User: The target is an HPr domain-containing protein with this sequence: MGSDTMTYVSEDAAGAGTQAMDRADQLDETPMSAARTLTIVNRKGLHARASAKFVQLAESFDAEITIARDGMTVGGQSIMGLMMLAAGQGTTIDVSAEGREAEAAMQAIADLVANRFGEEC

The starting binder is this nanobody: EVQLLESGGGLVQPGGSLRLSCAASGFTSSNPWMSWVRQAPGKGPEWVSGILTLLDKAYYADSVKGRFTISRDNSKNTLYLQMNSLRAEDTAVYYCARVVVDDDGERFHYRGQGTLVTVSS

A model of the two together, with the target as the first chain:
């Protein structure tokens, strides 16, 4: 959905080492959306620490991340929202991504989940 | 205080190689996602490659798979892009990129001034 001025445009014009934000009008050939169903495999599921790692990762992409389970949908920026999904070990979540880094975001998130959010169990 | 500085660009013949570097400083917390973005003349920005630092796992756009390798060295402050089998369509300004979320939840995209890669006979 290219309904607005989604931009990768970058902060290089600020000079002082990259701290300004820029915008661009042009759409990229990179895929704009991705969706996957992921299985929770860590023992504690989407508890507070796992949810925080999910959010930190999701926010680092140039993509909007949305997660759904059992009819509830939450944004990838909400630790509280993720915890409210109550996704325990063995359950699934539906993740969608939209933006210039949607496919990269989806692959990275799938890997984080598959690797138990970096937990030993 | 945040600084991103790209280097390593230049003029190279098709089939040649270049290694780009991005020195980062001023970041007080780990960044879970680090990436390279390029902008060719007359086109919008295009995501090229990213690395998920928690798992040390690399990701690539289809257009560069098998030719480019992203990596981090001993310090978490330096990001690299090894570019092999370069083609004319790889001509672009290459930026390393980072996203920061402030206390209000606003996302800010940072990139350096970029380094120009020209692939020409």
């Amino acid at each position: 959905m290219g309904s607005d001025t989604m931009t990768y445009v970058s902060e290089d014009a600020a000079g002082a080492g990259t701290q300004a934000m820029d915008r661009a009008d042009q759409l990229d050939e990179t895929p704009m959306s991705a969706a996957r169903t992921l299985t929770i495999v860590n023992r504690k599921g989407l508890h507070a620490r796992a949810s925080a790692k999910f959010v930190q990762l999701a926010e680092s992409f140039d993509a909007e991340i949305t997660i759904a389970r059992d009819g509830m949908t939450v944004g990838g920026q909400s630790i509280m929202g993720l915890m409210m999904l109550a996704a325990g070990q063995g359950t699934t979540i539906d993740v969608s991504a939209e933006g210039r880094e949607a496919e990269a975001a989806m692959q990275a998130i799938a890997d984080l989940v598959a690797n138990r959010f970096g937990e030993e169990c | 205080e945040v600084q991103l500085l790209e280097s390593g660009g230049g003029l190279v013949q098709p089939g040649g190689s270049l290694r780009l570097s991005c020195a980062a400083s001023g970041f007080t917390s780990s960044n879970p996602w680090m990436s390279w973005v390029r902008q060719a003349p007359g086109k919008g920005p295009e995501w090229v490659s990213g690395i998920l630092t928690l798992l040390d796992k690399a990701y690539y756009a289809d257009s560069v798979k098998g030719r480019f390798t992203i990596s981090r060295d001993n310090s978490k402050n330096t990001l690299y892009l090894q570019m092999n089998s370069l083609r004319a369509e790889d001509t672009a300004v290459y930026y390393c990129a980072r996203v920061v979320v402030d206390d209000d939840g606003e996302r800010f995209h940072y990139r350096g001034q970029g380094t120009l890669v020209t692939v020409s006979s």

How does it sit on the target?

Model: All structures and binding outcomes here are computed from modelled complexes rather than measured. Numbering is sequential along each chain, with no antibody scheme.

The nanobody lies mainly against two helical stretches. In its CDR1, P32 meets target Q56, L57 and S60, while W33 rests against target S60, F61 and A104 and hydrogen-bonds to E101. In CDR2, L52 contacts target L57 and A108, and the binder's L55, K57 and Y59 gather around target D111. In CDR3, V99, V101, R107 and H109 follow the target from E59 to A63. Framework residues P45 and W47 reach target R100, E101 and A104. This design is the first reference, the running best against which a variant is compared.

User: Evaluate binder substitution W33V: better binder, worse binder, or equivalent?

Model: A far worse binder, by prediction. Valine has neither the broad ring that covers target S60, F61 and A104 nor a side-chain donor for target E101. The variant cannot be placed reliably, so blaming those losses is an inference.

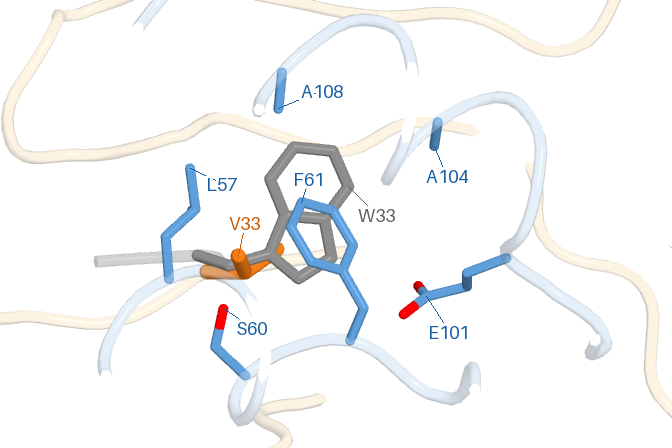
W33V is laid onto the reference pose near target S60, F61, E101 and A104, with the old side chain gray, the new one orange and target residues blue. Dashes in these pictures mark polar contacts in a single prediction; the text follows the consensus of the predictions, so the two can differ.

User: Does N31S+H109R enhance binding to the target?

Model: Yes, predicted binding improves greatly, and this becomes the reference. Binder H109 simply rests against target D62. In a shifted pose, R109 forms a salt bridge with it and reaches target A24, despite the like charge of target R100 nearby. Binder S31 grazes target S60, where N31 has no steady contact. The salt bridge is a plausible cause, but neither substitution is tested alone.

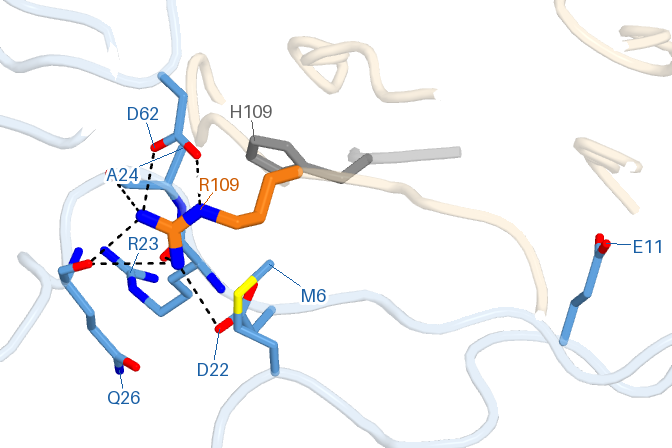
H109R is shown with target D22, R23, A24, Q26 and D62.

User: Tag S31F with one of: better, worse, tie.

Model: Worse, by a large predicted margin. Binder S31 only brushes target S60, and with phenylalanine no dependable complex emerges. The ring may be too bulky for this part of CDR1, though so faint a contact explains little.

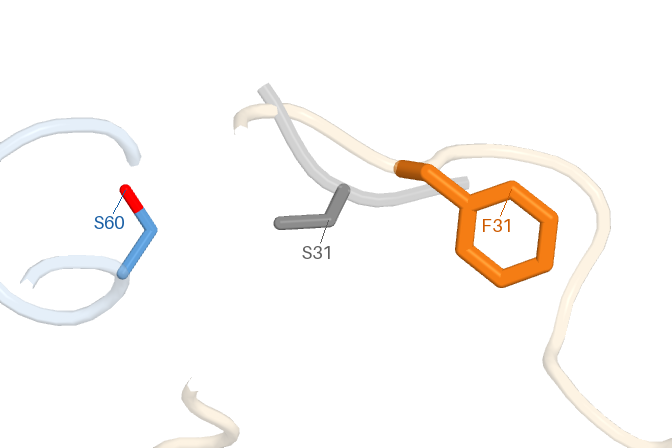
S31F is laid onto the reference pose beside target S60.

User: Is F108R a better binder, a worse one, or equivalent?

Model: A better binder in the prediction, so the reference is now N31S+F108R+H109R. Binder F108 skims target R23, and R108 lightly touches target D22, R23 and A24. The pose shifts, giving binder L4 a backbone hydrogen bond to target T18 while binder P32 leaves target Q56. Arginine may suit this acid-rich target loop, but its own contacts are too slight to explain the gain.

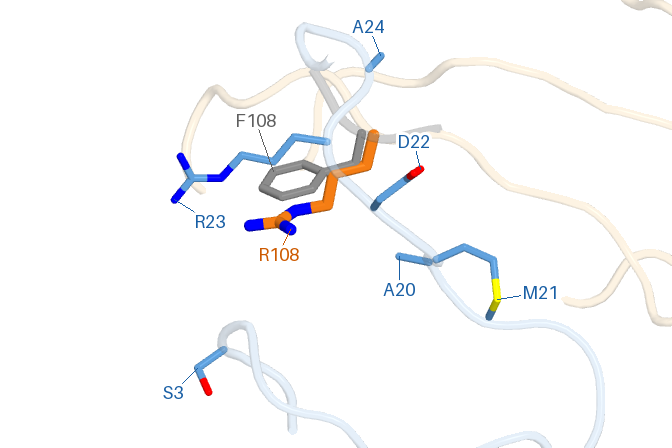
F108R is shown with the target stretch from A20 to A24.

User: Does L52F+R107L enhance binding?

Model: No, it sharply reduces predicted binding. In the reference, binder R107 hydrogen-bonds to the backbone of target E59, F61 and A63 and forms a salt bridge with E64. A leucine side chain can do neither. Binder F52 may also crowd target L57 and A108, but the variant has no trustworthy pose and the effects cannot be separated.

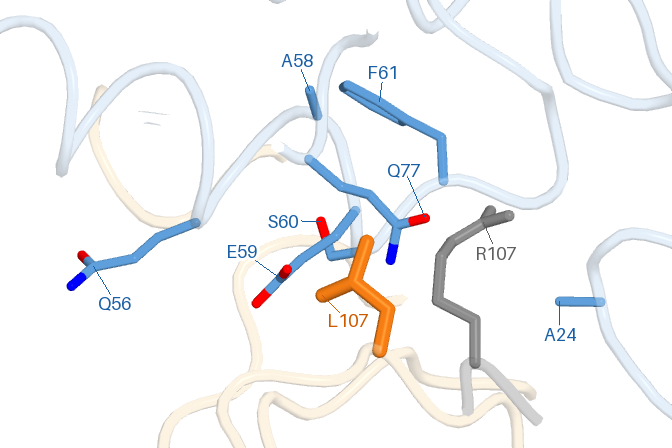
R107L is laid onto the reference pose near target A24, E59, F61 and Q77.

User: Which tag fits P32Y+V99H: better, worse or tie?

Model: Worse, and the predicted drop is large. In the reference, binder P32 lies against target L57 and S60, and binder V99 against target A24, S60, F61 and D62. The variant docks differently, with Y32 hydrogen-bonding to target Q56 and the K53 backbone, and H99 touching target Q56. One or both larger side chains probably fail to fit the original arrangement.

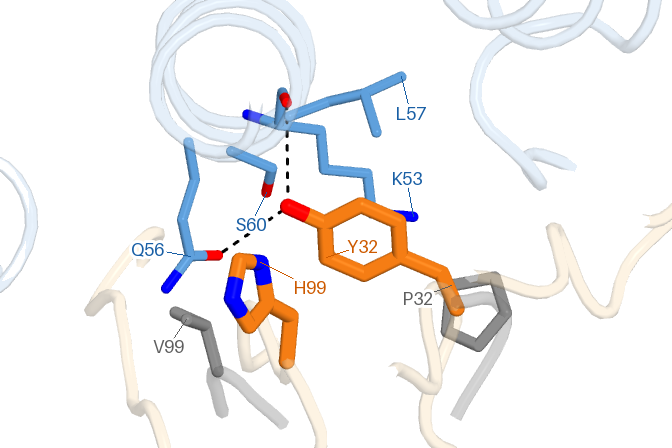
P32Y+V99H is shown near target K53, Q56, L57 and S60, with the old binder laid onto the new pose.

User: Evaluate L52R: better, worse, or equivalent?

Model: It is predicted to be a much worse binder. Binder L52 sits on a nonpolar patch formed by target L57 and A108. Burying a long, charged side chain there is probably costly, although the variant yields no reliable pose to inspect.

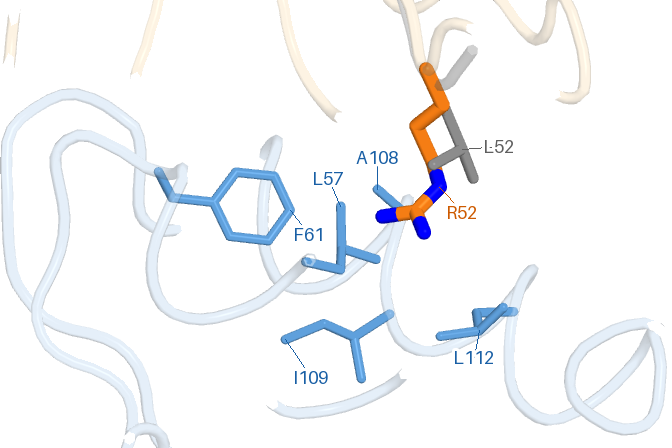
L52R is laid onto the reference pose among target L57, F61, A108, I109 and L112.

User: Does R107M improve binding?

Model: No, computed binding falls steeply. Methionine touches target Q56 and E59 but gives up arginine's hydrogen bonds to the target backbone and its salt bridge with target E64. The pose shifts, and binder V99 loses target A24 and F61. This single substitution suggests that a long side chain is not enough, and that the site needs arginine's charged, hydrogen-donating tip.

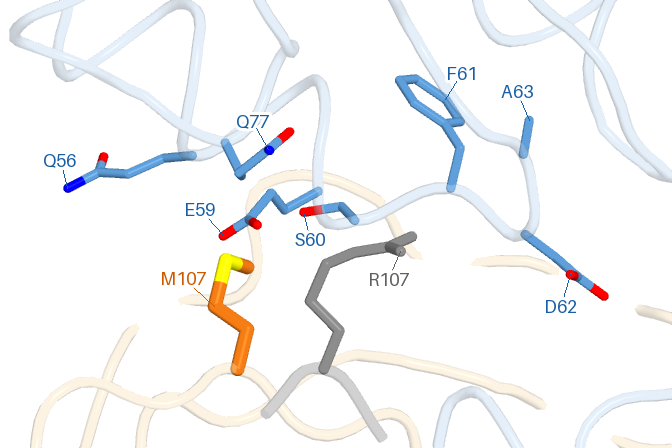
R107M is shown with target Q56, E59, F61, A63 and Q77.

User: Tag R109V as better, worse or tie.

Model: Worse, as modelled. In the current reference, binder R109 forms salt bridges with target D22 and D62 and hydrogen-bonds to the backbone of target R23 and Q26. Valine still touches target D62 and, in a shifted pose, pairs backbone to backbone with target T7 and V9. Those new contacts apparently do not make up for the lost charge.

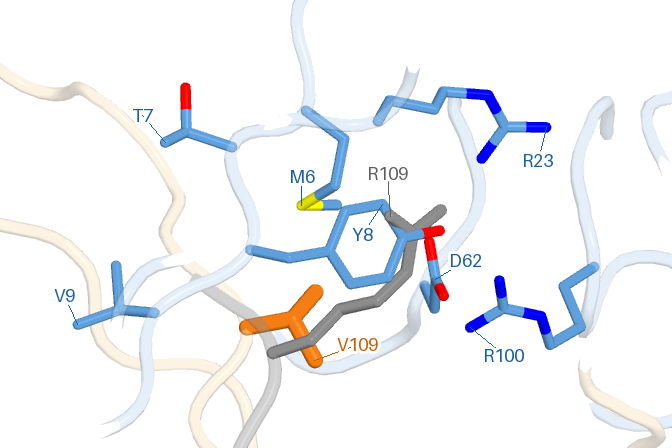
R109V is shown with target M6, T7, Y8, V9 and D62.

User: Is L55R+Y110D better, worse, or equivalent as a binder?

Model: Far worse, according to the prediction. Binder L55 normally leans on target D111 and N115, and binder Y110 on target A20. The variant takes a different pose in which neither new residue holds a steady contact. An arginine placed near an aspartate thus does not guarantee a salt bridge, though either substitution could cause the loss.

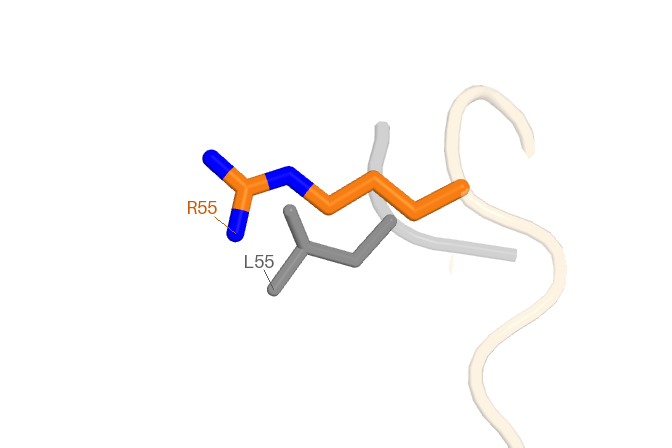
L55R is shown with the old binder laid onto the new pose and no target residue close enough to draw.

User: Does W33F enhance binding?

Model: No, it is expected to weaken binding greatly. Phenylalanine stays aromatic, but it is smaller and lacks the ring NH that bonds to target E101. As with valine, the placement is uncertain. Together these variants suggest that the site needs tryptophan's size, its hydrogen bond, or both.

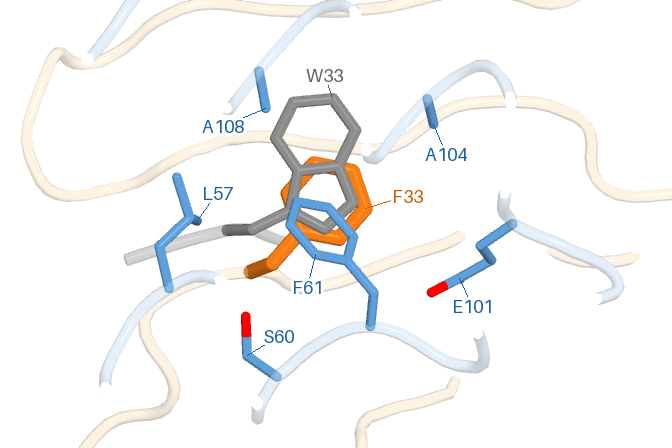
W33F is shown with target S60, F61, E101, A104 and A108.

User: Better, worse or tie for L52S?

Model: A predicted tie, so the reference keeps L52. Serine only grazes target L57 and no longer reaches A108. As the pose adjusts, binder L55 picks up target A108 and L112, which may compensate. This position seems to accept a small polar residue much more readily than a large charged one.

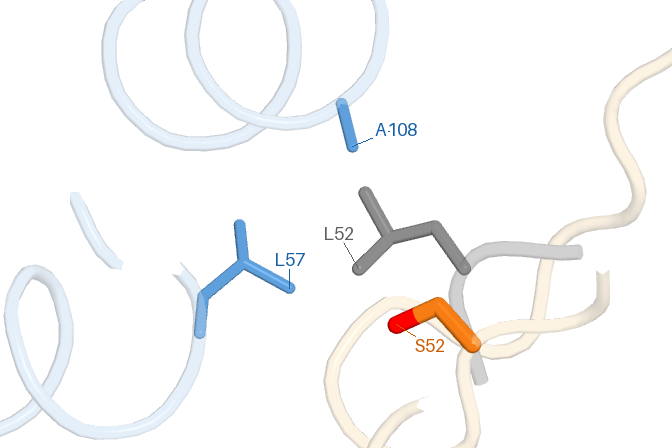
L52S is shown with target L57 and A108.

User: Evaluate V101T+R107N: better binder, worse binder, or equivalent?

Model: A much worse binder, by prediction. Threonine adds a hydroxyl where binder V101 meets target E59. Asparagine can donate hydrogen bonds, but it is neutral and probably too short to replace binder R107 against the target backbone and E64. No convincing pose emerges. The result fits the other R107 replacements, though V101T may contribute.

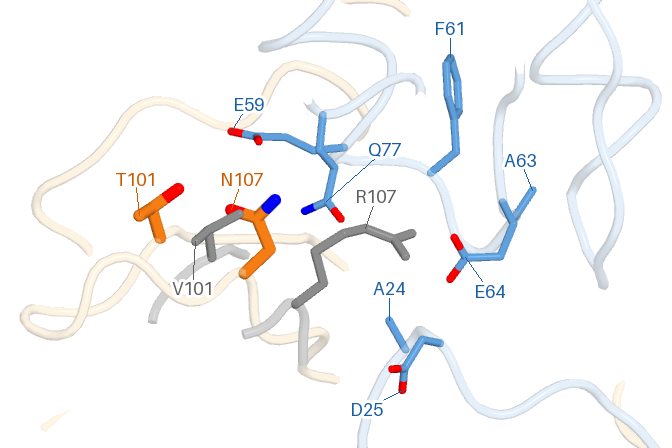
V101T+R107N is laid onto the reference pose near target E59, F61, A63 and E64.

User: Does V101I+R109V strengthen binding?

Model: No, it reduces predicted binding. Binder I101 touches target E59 just as valine does. Binder V109 contacts target Y8 and D62 without arginine's salt bridges, and in the shifted pose binder V99 loses target A24 and D62. The outcome resembles R109V alone, with no evident rescue by isoleucine.

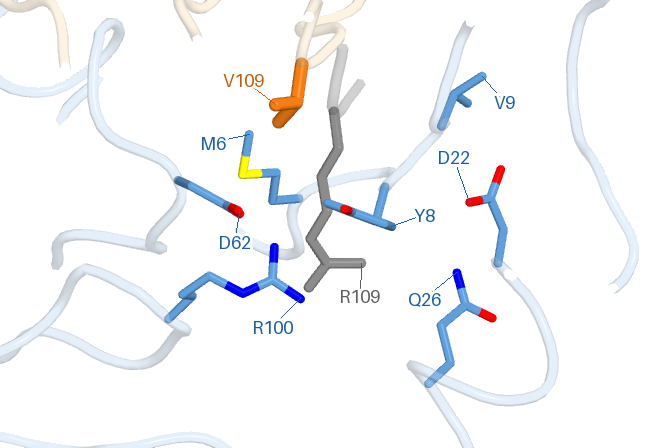
R109V is shown with target Y8, D22, Q26 and D62.

User: Tag Y59M+R109S: better, worse or tie.

Model: Worse, with a large predicted loss. Binder Y59 lies along target Q107, A108 and D111 and hydrogen-bonds to D111. Methionine removes its ring and hydroxyl, while serine removes the charge at binder position 109. The complex cannot be modelled with confidence. The milder loss with R109V hints that Y59 matters, but this pair does not isolate it.

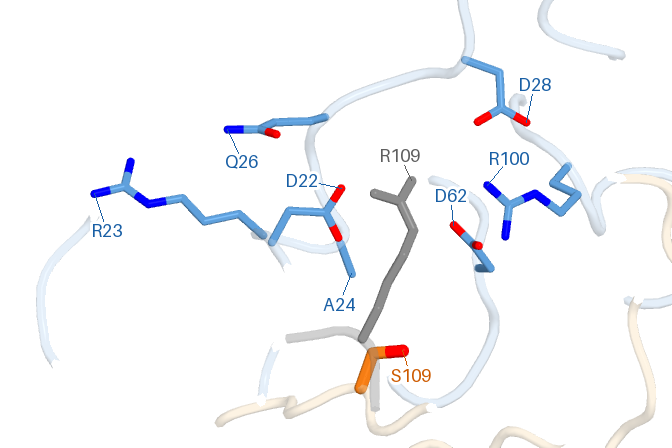
R109S is laid onto the reference pose near target D22, R23, Q26 and D62.

User: Is R109K a better binder, a worse one, or equivalent?

Model: About equivalent in the prediction, and the reference keeps R109. Lysine retains the salt bridge with target D62 and touches target Y8 in a shifted pose, while arginine's bonds to the target loop around D22 disappear. A positive charge near target D62 therefore seems to matter more than those loop contacts.

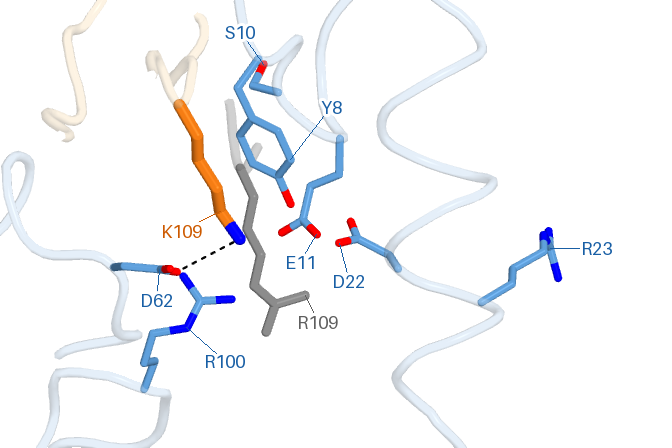
R109K is shown with target Y8, D22, D62 and R100.

User: Does K57F+R109G enhance binding?

Model: No, modelled binding is weaker. Binder F57 touches target D111 and N115 but cannot keep lysine's salt bridge with D111. Binder G109 makes backbone hydrogen bonds with target T7 and V9 in a shifted pose, with no side chain to offer target D62. Either lost charge could contribute.

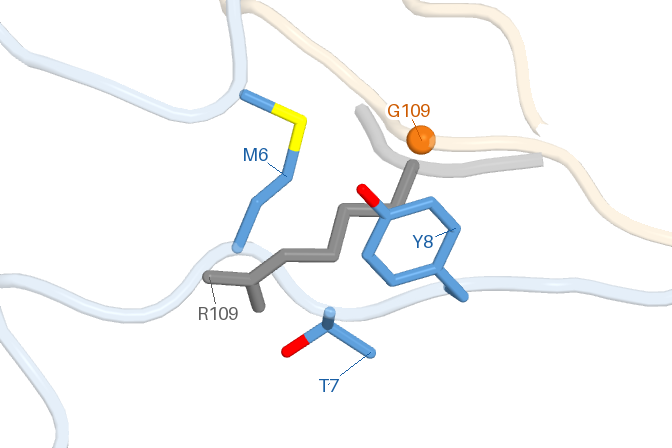
R109G is shown near target M6, T7 and Y8, with the old binder laid onto the new pose.

User: Which design is best overall?

Model: N31S+F108R+H109R, which has a confidently modelled interface and is predicted to bind far better than the start. Its sequence is: EVQLLESGGGLVQPGGSLRLSCAASGFTSSSPWMSWVRQAPGKGPEWVSGILTLLDKAYYADSVKGRFTISRDNSKNTLYLQMNSLRAEDTAVYYCARVVVDDDGERRRYRGQGTLVTVSS

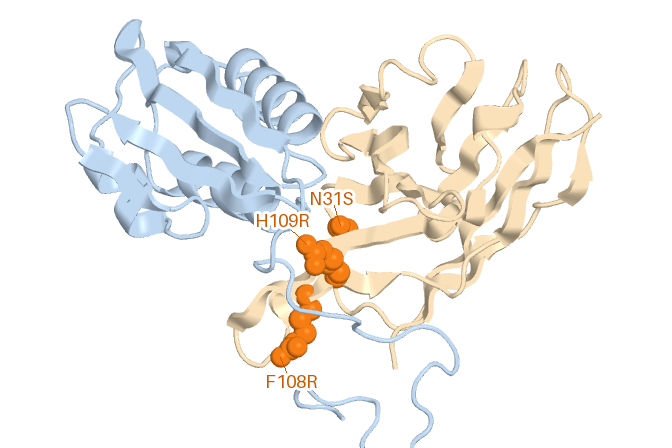
The whole final complex is shown with the target pale blue, the binder pale orange and the side chains from N31S+F108R+H109R as orange spheres.

User: What does this target want from a binder?

Model: The predictions favor tryptophan at binder position 33, lying between the target helices and bonding to E101, and arginine at 107, engaging target E64 and the backbone of E59, F61 and A63. They also favor arginine or lysine at 109, facing target D62, and arginine over phenylalanine at 108.

Around these, they favor compact binder residues: serine rather than phenylalanine at 31, and leucine or serine at 52. Keeping binder P32 and V99, along with L55, K57 and Y59 around target D111, looks prudent, although that evidence comes only from paired substitutions.

The changes they disfavor are shrinking binder W33, replacing R107 with a neutral residue, removing the positive charge at 109, adding a bulky ring at 31, and putting arginine at 52 against the target's nonpolar patch.